# Fitting a nanobody to a bacterial cupin domain

The target is a cupin type-2 domain-containing protein from a Gammaproteobacteria bacterium, and the sequence used may be one domain of it.

Target sequence: MMTTPESLGNFVAFMDSTDIGQLFVPSSKREMRQLVPDYSQDEDGVDRVKVLMATPNLIVFEAFRPSGETDRMHMHKDHHSVAYQKEGRVRMTIGSETFEVAPGDTYHHPMGVKHRHKSLEDSVRIEVKYYPEGNAIESWNRLAASSN

The site spans strand residues R48, K50, F64, R65, E87, S123 and V124, plus the surrounding loops: M32 to Q34, D42 to V46 (an acidic stretch), P66, E69 and D122.

The binder is a 126-residue nanobody, which the model initially cannot place on the target with confidence.

Starting sequence: EVQLLESGGGLVQAGDSLRLSCAASGRTEFVNIMGWFRQAPGKEREFVAAINFNGKKTYYADSVKGRFTISRDNAKNTVYLQMNSLKPEDTAIYYCAASLRSRSSVAPRLEGYKYWGQGTQVTVSS

Modelled complex:
């Protein structure tokens, strides 16, 4: 559900029904948004994202994370994700495995599996979140609401 | 790879207002904090004001609180410094700066800023 309009300024993270069902999204229509709390003290990464495509089951986005940013070990109960690393290197822990992810690599965060990463360089990835229950927009907006 | 271009400086009289602009270009997706610093002749560069990515947090040096307002227009990748009630003591070169760090404690710290503009002169005559 959408929150009130006054919280959405020029860095809107929320989506509504007009953001889904698009067959084509030109790159000129993308807006930079903040997905996670913007002043997380040390463990939660702050992603700046451009949403590329959204459906009830899929959200595709390009994410930007500066060198040195890291998140805490966490997991998601409502979606899987797959990412393609476009730029920069990231130290990635998925379950009990740790990898150095380089441009061109792909990785998978299965639903329910804990993960964490640290950007070793300014990094860019394309990520697809898959929501088996078809609740992509609601889940995304819940995450965006936690960022204020 | 972030370029910063300041504009809006000039010569004014005490009590006047000026608005500085800083246009950011290049890889701005990674910039978390933008700020203004100033340097008077013979003095060290000092913090003036800063604003975070989403505009919700602003920071001011005590010497400018109540007189200066920082704001941003994300569609234009531009940060503004509205300077009211200018004093001769505000005379300086004003530098725009950008930080990739997200922590608020970085905002007033010169060493937290990776990218800098060339500066714009503000001169306040008495």
């Amino acid at each position: 559900m959408m929150t009130t309009p006054e919280s959405l300024g020029n860095f809107v993270a929320f989506m509504d029904s007009t953001d889904i069902g698009q067959l084509f999204v030109p790159s000129s229509k993308r807006e930079m948004r903040q997905l996670v709390p913007d002043y997380s003290q040390d463990e939660d990464g702050v992603d700046r994202v451009k949403v590329l495509m959204a459906t009830p089951n899929l959200i595709v986005f390009e994410a930007f994370r500066p060198s040195g940013e890291t998140d805490r070990m966490h997991m998601h109960k409502d979606h899987h994700s797959v990412a393609y690393q476009k730029e920069g290197r990231v130290r990635m822990t998925i379950g009990s495995e740790t990898f150095e992810v380089a441009p061109g690599d792909t990785y998978h965060h299965p639903m329910g599996v804990k993960h964490r990463h640290k950007s070793l360089e300014d990094s860019v990835r394309i990520e697809v979140k898959y929501y088996p229950e078809g609740n992509a927009i609601e889940s995304w907006n819940r995450l965006a609401a936690s960022s204020n | 790879e972030v370029q910063l271009l300041e504009s809006g400086g000039g010569l004014v009289q005490a009590g006047d207002s000026l608005r500085l602009s800083c246009a950011a270009s290049g890889r701005t997706e990674f910039v978390n904090i933008m700020g203004w610093f100033r340097q008077a002749p013979g003095k060290e560069r000092e913090f003036v004001a800063a604003i975070n990515f989403n505009g919700k947090k602003t920071y001011y040096a005590d010497s400018v609180k109540g007189r200066f307002t920082i704001s941003r227009d994300n569609a234009k990748n531009t940060v503004y410094l509205q300077m009211n009630s200018l004093k001769p003591e505000d005379t300086a070169i004003y530098y725009c700066a950008a930080s990739l760090r997200s922590r608020s404690s970085v905002a007033p710290r010169l060493e937290g800023y990776k990218y800098w503009g060339q500066g714009t002169q503000v001169t306040v005559s008495s």

Every structure and outcome here comes from computation rather than experiment. Numbering runs sequentially along each chain, with no antibody scheme. All mutations are in the nanobody, and each variant is made from and compared with the baseline, the best design up to that point.

## The acidic loop and the F64 patch

The first variant combines F53Y and N54S in CDR2 with S104G and V106L in CDR3, and it outperforms the starting design in silico. A defined pose appears. Y53 rests against the target's Q34, D44 and R48, and its backbone hydrogen-bonds to D44. S54 bonds to D44 through both backbone and hydroxyl. G104 and L106 make no lasting contact, which points to CDR2 as the useful change, though no mutation is tested alone. All four enter the baseline.

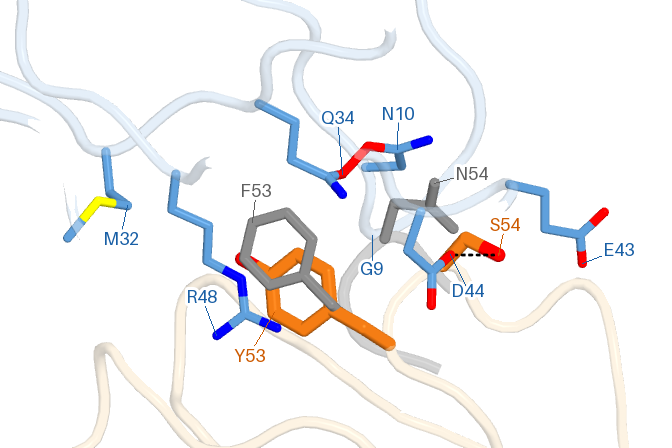
F53Y and N54S near target Q34, D44 and R48, with old side chains in gray, new ones in orange and target residues in blue. Throughout, dashed lines are the polar contacts of just the one model drawn; a bond that most other predictions lack is treated as absent in the text.

With S54H, the nanobody is less likely to bind, by the model. Serine's bonds to the target's D44 give way to an uncertain pose. An imidazole ring is probably too large to donate a hydrogen bond from the same spot as the short hydroxyl, and S54 stays.

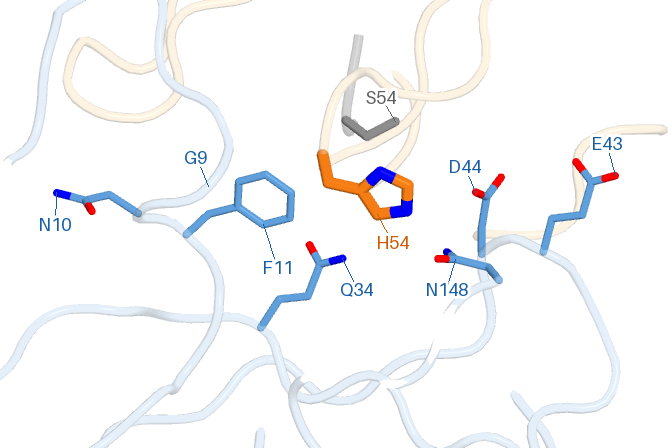
S54H with target F11, Q34, E43 and D44.

F30D, in CDR1, is predicted to destabilize the complex severely. The baseline's F30 lies against the target's F64, R65, P66, D122 and S123, while the aspartate version has no reliable placement. The likely cause is that a broad nonpolar contact is replaced by a small, water-loving carboxylate near the target's own D122. F30 is kept.

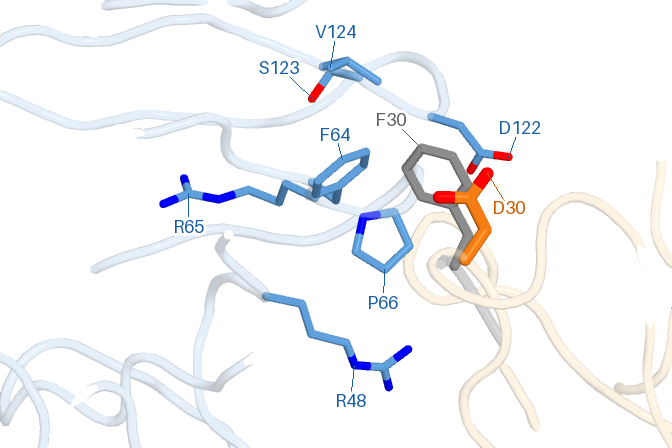
F30D, laid onto the earlier design's pose, with target F64, R65, P66, D122 and S123.

S54E underperforms in silico and is dropped. The model again loses track of where the nanobody sits. Glutamate is longer than serine and normally cannot donate a side-chain hydrogen bond to the target's D44, and its negative charge may also be repelled by the acidic loop.

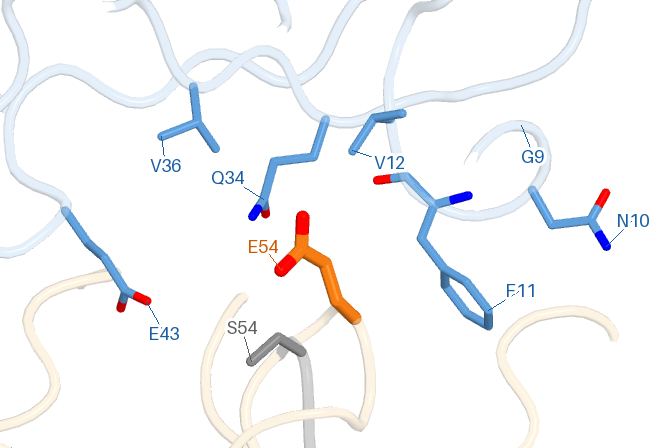
S54E with target F11, Q34, V36 and E43.

## CDR3 beside P66 and E43

L100S is predicted to stabilize the complex, and it joins the baseline. Leucine only grazes the target's P66 and D122, whereas serine settles against P66. The nanobody's S102 gains a backbone hydrogen bond to target E69, its K57 moves from target E43 to D42, and its N52 gives up a bond to E43. A smaller residue plausibly lets CDR3 approach more closely.

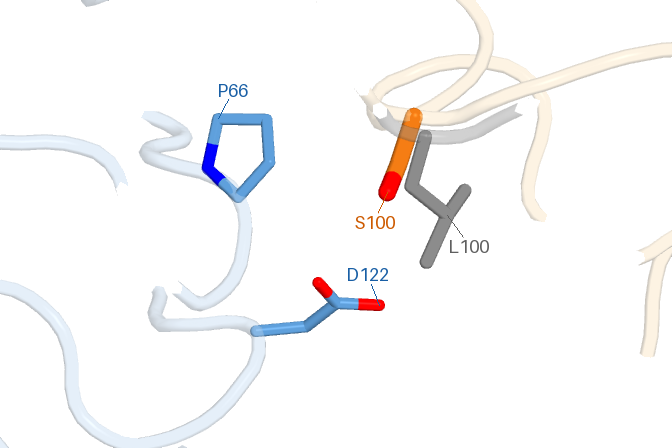
L100S with target P66 and D122.

Pairing G104S with E111S makes binding more likely, by the model, and both are carried forward. Glycine at 104 has no regular partner, but the restored serine hydrogen-bonds to the target's E43 through backbone and side chain. Position 111 stays clear of the target either way. The new bonds are the obvious explanation, although removing a negative charge may also help against an acidic site. Since the first variant removed this same serine, a successful group of mutations may well include an unhelpful one.

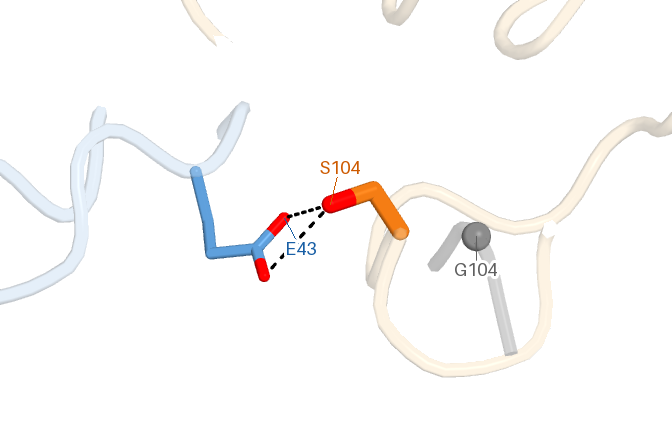
G104S with target E43.

## CDR1 and CDR2 around R48

E29D underperforms in silico, so glutamate stays. Both residues contact the target's M32 and F64 and bond to R48 through the backbone, and aspartate even adds a salt bridge with K50. The cost appears to fall on CDR2. N52 trades its bond to the target's D42 backbone for one to D44, while Y53 and S54 lose their backbone bonds to D44. The shorter side chain may pull the nanobody slightly out of register.

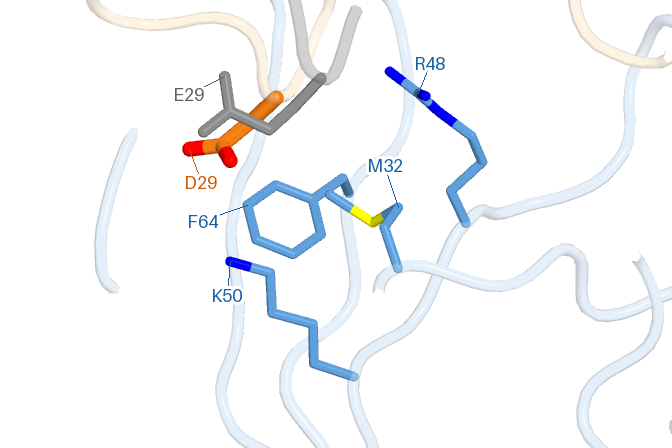
E29D with target M32, R48, K50 and F64.

Together, Y53I and S102A are predicted to destabilize the complex substantially, and neither is kept. By this stage Y53 contacts the target's F11, Q34 and R48 and hydrogen-bonds to D44 and R48. Isoleucine retains only the F11 and R48 packing. Alanine keeps the backbone bond to target E69, but loses serine's hydroxyl bond there and its contact with D44. The nanobody moves, and R101 finds the target's S67 backbone while N52, S54 and S104 lose bonds to the acidic loop. Either mutation could be responsible.

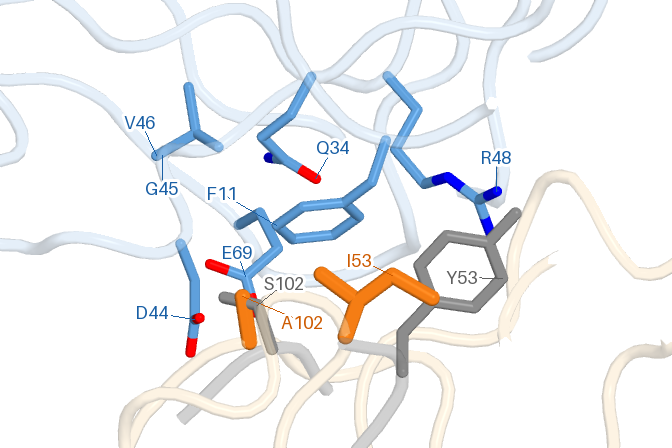
Y53I and S102A with target F11, Q34, D44, R48 and E69.

By the model, R27Y leaves the nanobody far less likely to bind. Arginine's salt bridge with the target's E87 becomes a hydrogen bond from a neutral tyrosine. The nanobody's E29 picks up target K50, but N52, S54 and S104 again lose bonds to the acidic loop. The charge pair seems to help position the whole interface, and R27 remains.

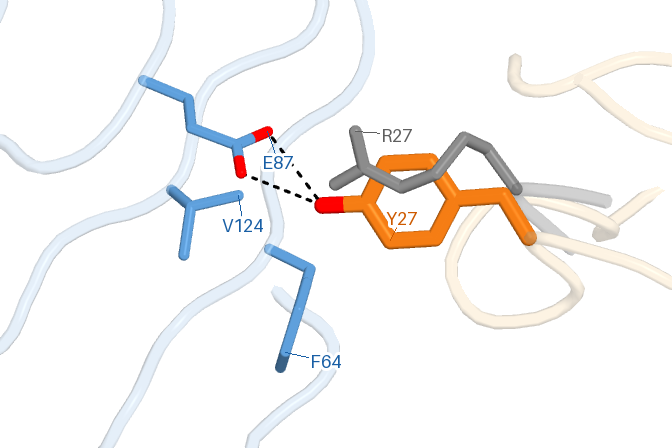
R27Y with target F64, E87 and V124.

The double mutation V31P and S54P underperforms badly in silico and is discarded. P31 preserves valine's backbone bond to the target's R48. P54 still touches target F11, but with neither an amide hydrogen nor a hydroxyl it cannot donate serine's bonds to D44. The nanobody repositions, with N52 and Y53 losing their grip on the acidic loop and R101 reaching target D44 and G68. S54P is the clearer suspect, though either proline could distort its loop.

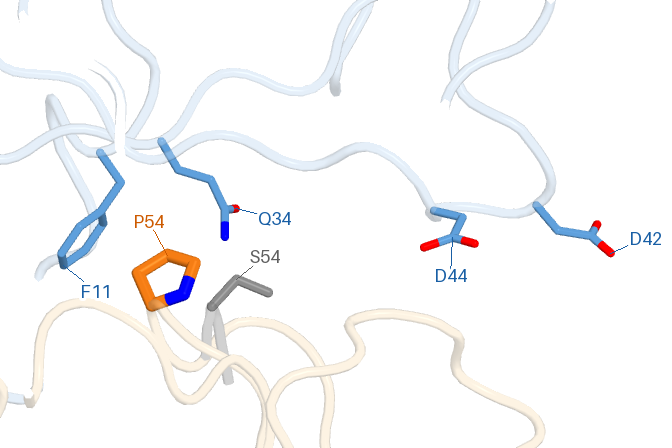
S54P with target F11, Q34, D42 and D44.

For Y53N, the prediction is a much less stable complex. Asparagine offers a hydrogen bond to the target's Q34 in place of tyrosine's broad packing and its bonds to D44 and R48. Neighboring N52 and S54 also lose acidic-loop contacts, while K56 comes to touch target F11. This suggests that a large ring at 53 supports the rest of CDR2. The baseline is unchanged.

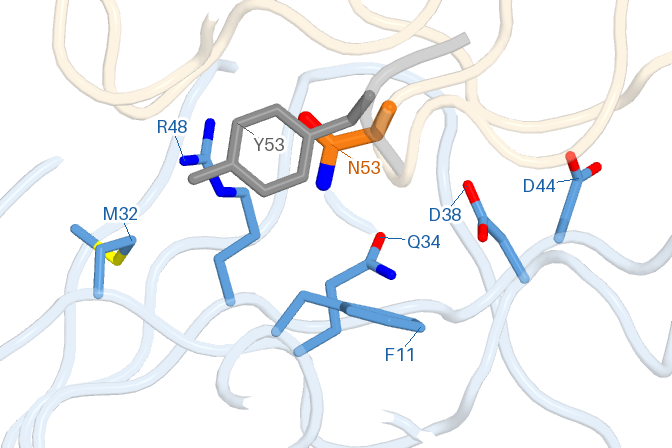
Y53N with target F11, Q34, D44 and R48.

Y53W outperforms the baseline in silico and replaces it. Tryptophan keeps the contacts with target Q34 and R48 and the backbone bond to D44, and it extends onto M32 and R33. It gives up target F11 and tyrosine's hydroxyl bond to R48, and the nanobody's T28 and E29 lose backbone bonds to R48. The wider indole surface, well suited to lying against methionine and arginine side chains, apparently outweighs those losses.

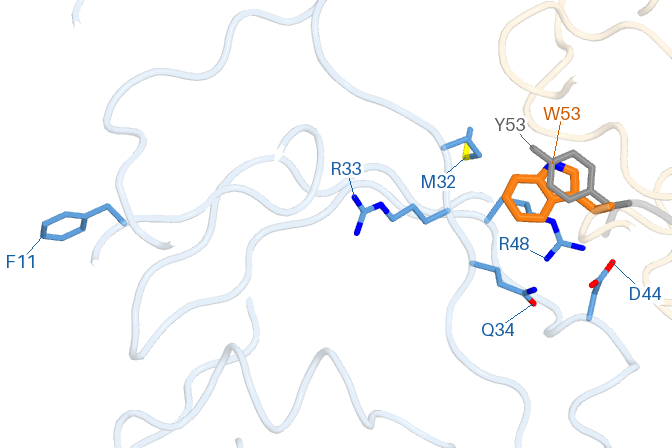
Y53W with target M32, R33, Q34, D44 and R48.

## From the P66 and E69 loop across to Q34

S100I makes binding much less likely, by the model, and serine is retained. Isoleucine fails to hold serine's contact with the target's P66, and the nanobody sits differently. Its E29 regains the backbone bond to target R48, but its N32 loses R48 and its S102 loses E69. Taken with the original leucine, this suggests there is little room for a bulky aliphatic side chain here.

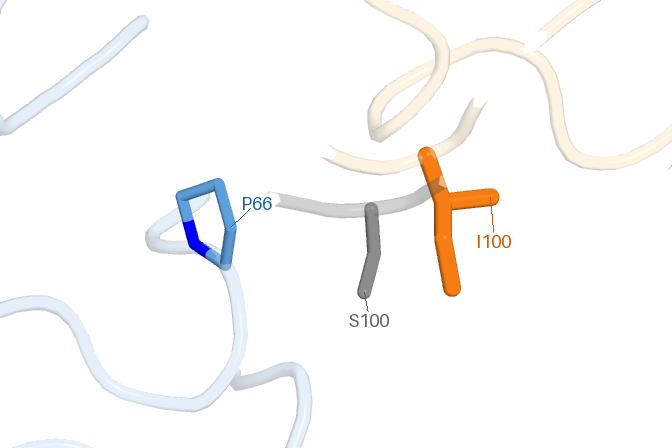
S100I with target P66.

A variant carrying T28N, E29S, S99N and L106E underperforms by a wide margin in silico, and all four are set aside. No dependable pose emerges. Of the residues replaced, only E29 consistently touches the target, lying against M32 and F64 and now forming a salt bridge with K50. Serine lacks both the reach and the charge for that role, so E29S is a reasonable suspect, but the other mutations may contribute.

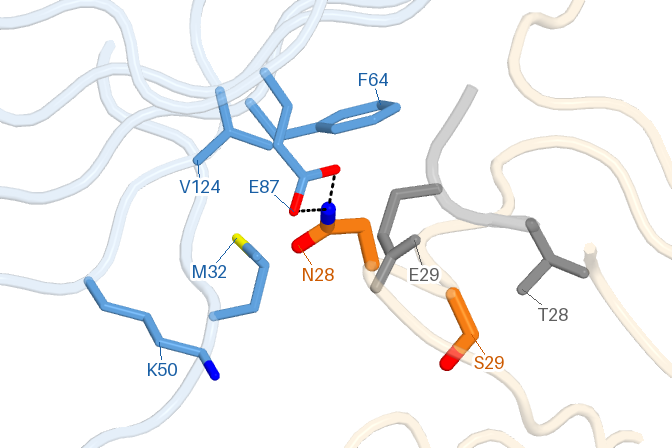
E29S and T28N with target M32, K50, F64, E87 and V124.

F30Y is predicted to destabilize the complex sharply. Phenylalanine nestles among the target's F64, R65, P66, D122, S123 and V124. Tyrosine keeps only D122 and hydrogen-bonds to E87. The nanobody's S100 also leaves target P66 for a bond to D122, while its E29 and N32 gain contacts with R48. Satisfying the added hydroxyl probably draws the ring out of its seat, so F30 stays.

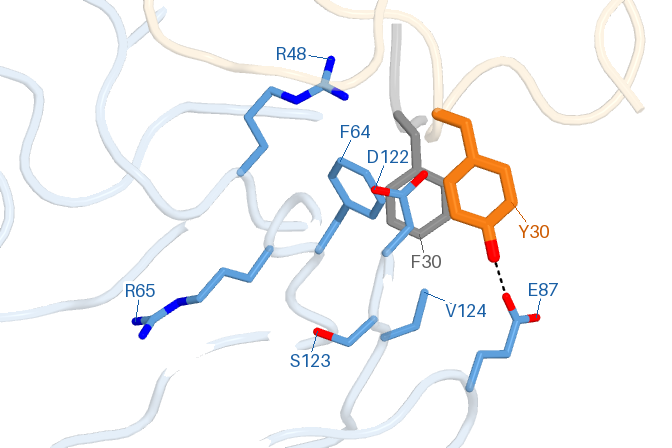
F30Y with target F64, R65, E87, D122 and V124.

R101H lowers the modelled likelihood of binding and is not adopted. Arginine forms a salt bridge with the target's E69, which histidine merely brushes. Being shorter and mostly uncharged at neutral pH, histidine is presumably a poor partner for that carboxylate.

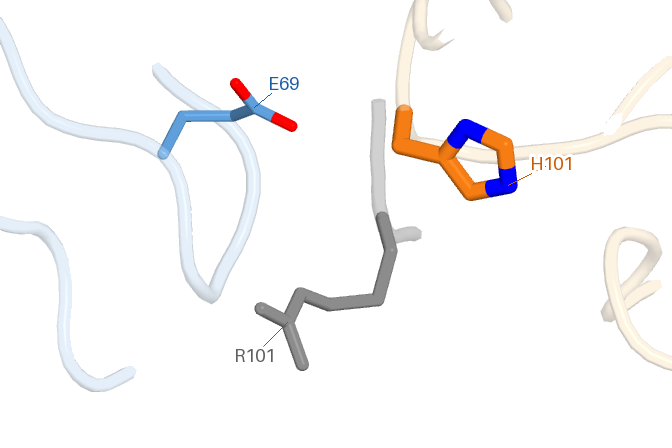
R101H with target E69.

Combining W53R, S54G, S100Q and S102G gives a variant that greatly underperforms in silico, and the model cannot settle on a pose. The mutations remove the indole that covers target M32 to Q34 and R48, the hydroxyls that bond to D44 and E69, and the small residue beside P66. Arginine at 53 might also be repelled by target R33 and R48. The effects cannot be separated, and none of the four is kept.

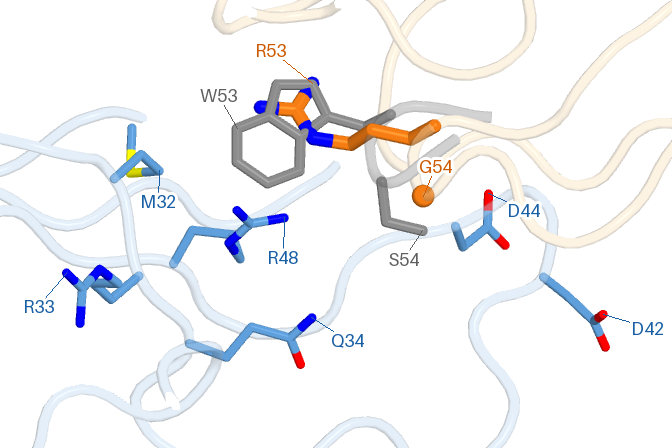
W53R and S54G with target M32, R33, Q34, D44 and R48.

With S54F, the complex is predicted to be far less stable, so serine remains. The ring finds the target's Q34 and S147, but serine's bonds to D44 disappear, as does the bond from the nanobody's N32 to target R48. As with the other replacements here, the likely problem is losing a compact hydrogen-bond donor beside D44.

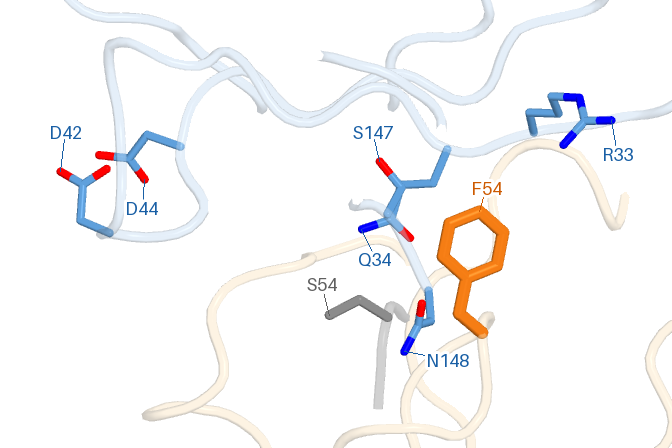
S54F with target Q34, D44 and S147.

## The whole interface

The best design overall is the baseline established by Y53W. It far outperforms the starting nanobody in silico, and its interface is predicted with confidence. It differs from the start by F53W, N54S, L100S, V106L and E111S, with position 104 back at serine. L106 and S111 have no demonstrated individual benefit.

Final sequence: EVQLLESGGGLVQAGDSLRLSCAASGRTEFVNIMGWFRQAPGKEREFVAAINWSGKKTYYADSVKGRFTISRDNAKNTVYLQMNSLKPEDTAIYYCAASSRSRSSLAPRLSGYKYWGQGTQVTVSS

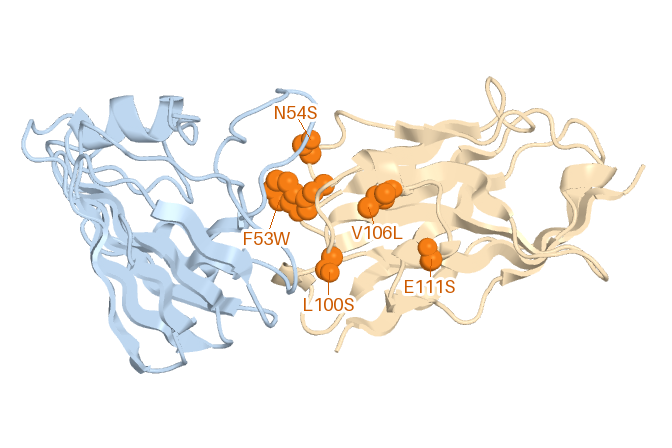
The final complex, with the target in pale blue, the nanobody in pale orange and side chains that differ from the start as orange spheres.

The predictions favor two aromatic anchors on the nanobody: phenylalanine at 30 against the target's F64, P66 and V124, and a large ring at 53, preferably tryptophan, across target M32 to Q34 and R48.

Around these, they favor small hydrogen-bond donors facing the target's acidic residues, with S54 at D44, S104 at E43 and S102 at E69. The nanobody's N52, K56 and K57 add contacts at target D42, and its N32 bonds to R48. Position 100 does best as a small residue beside target P66. Long charged side chains complete the fit, with R27 paired to target E87, R101 to E69 and E29 to K50.

The predictions argue against a hydroxyl or carboxylate at 30, a smaller nonaromatic residue at 53, bulk or negative charge at 54, large aliphatic residues at 100, and neutral replacements for the arginines at 27 and 101. They also discourage gaining a new contact at the expense of CDR2's hydrogen bonds to the acidic loop, a loss that recurs among the variants that underperform.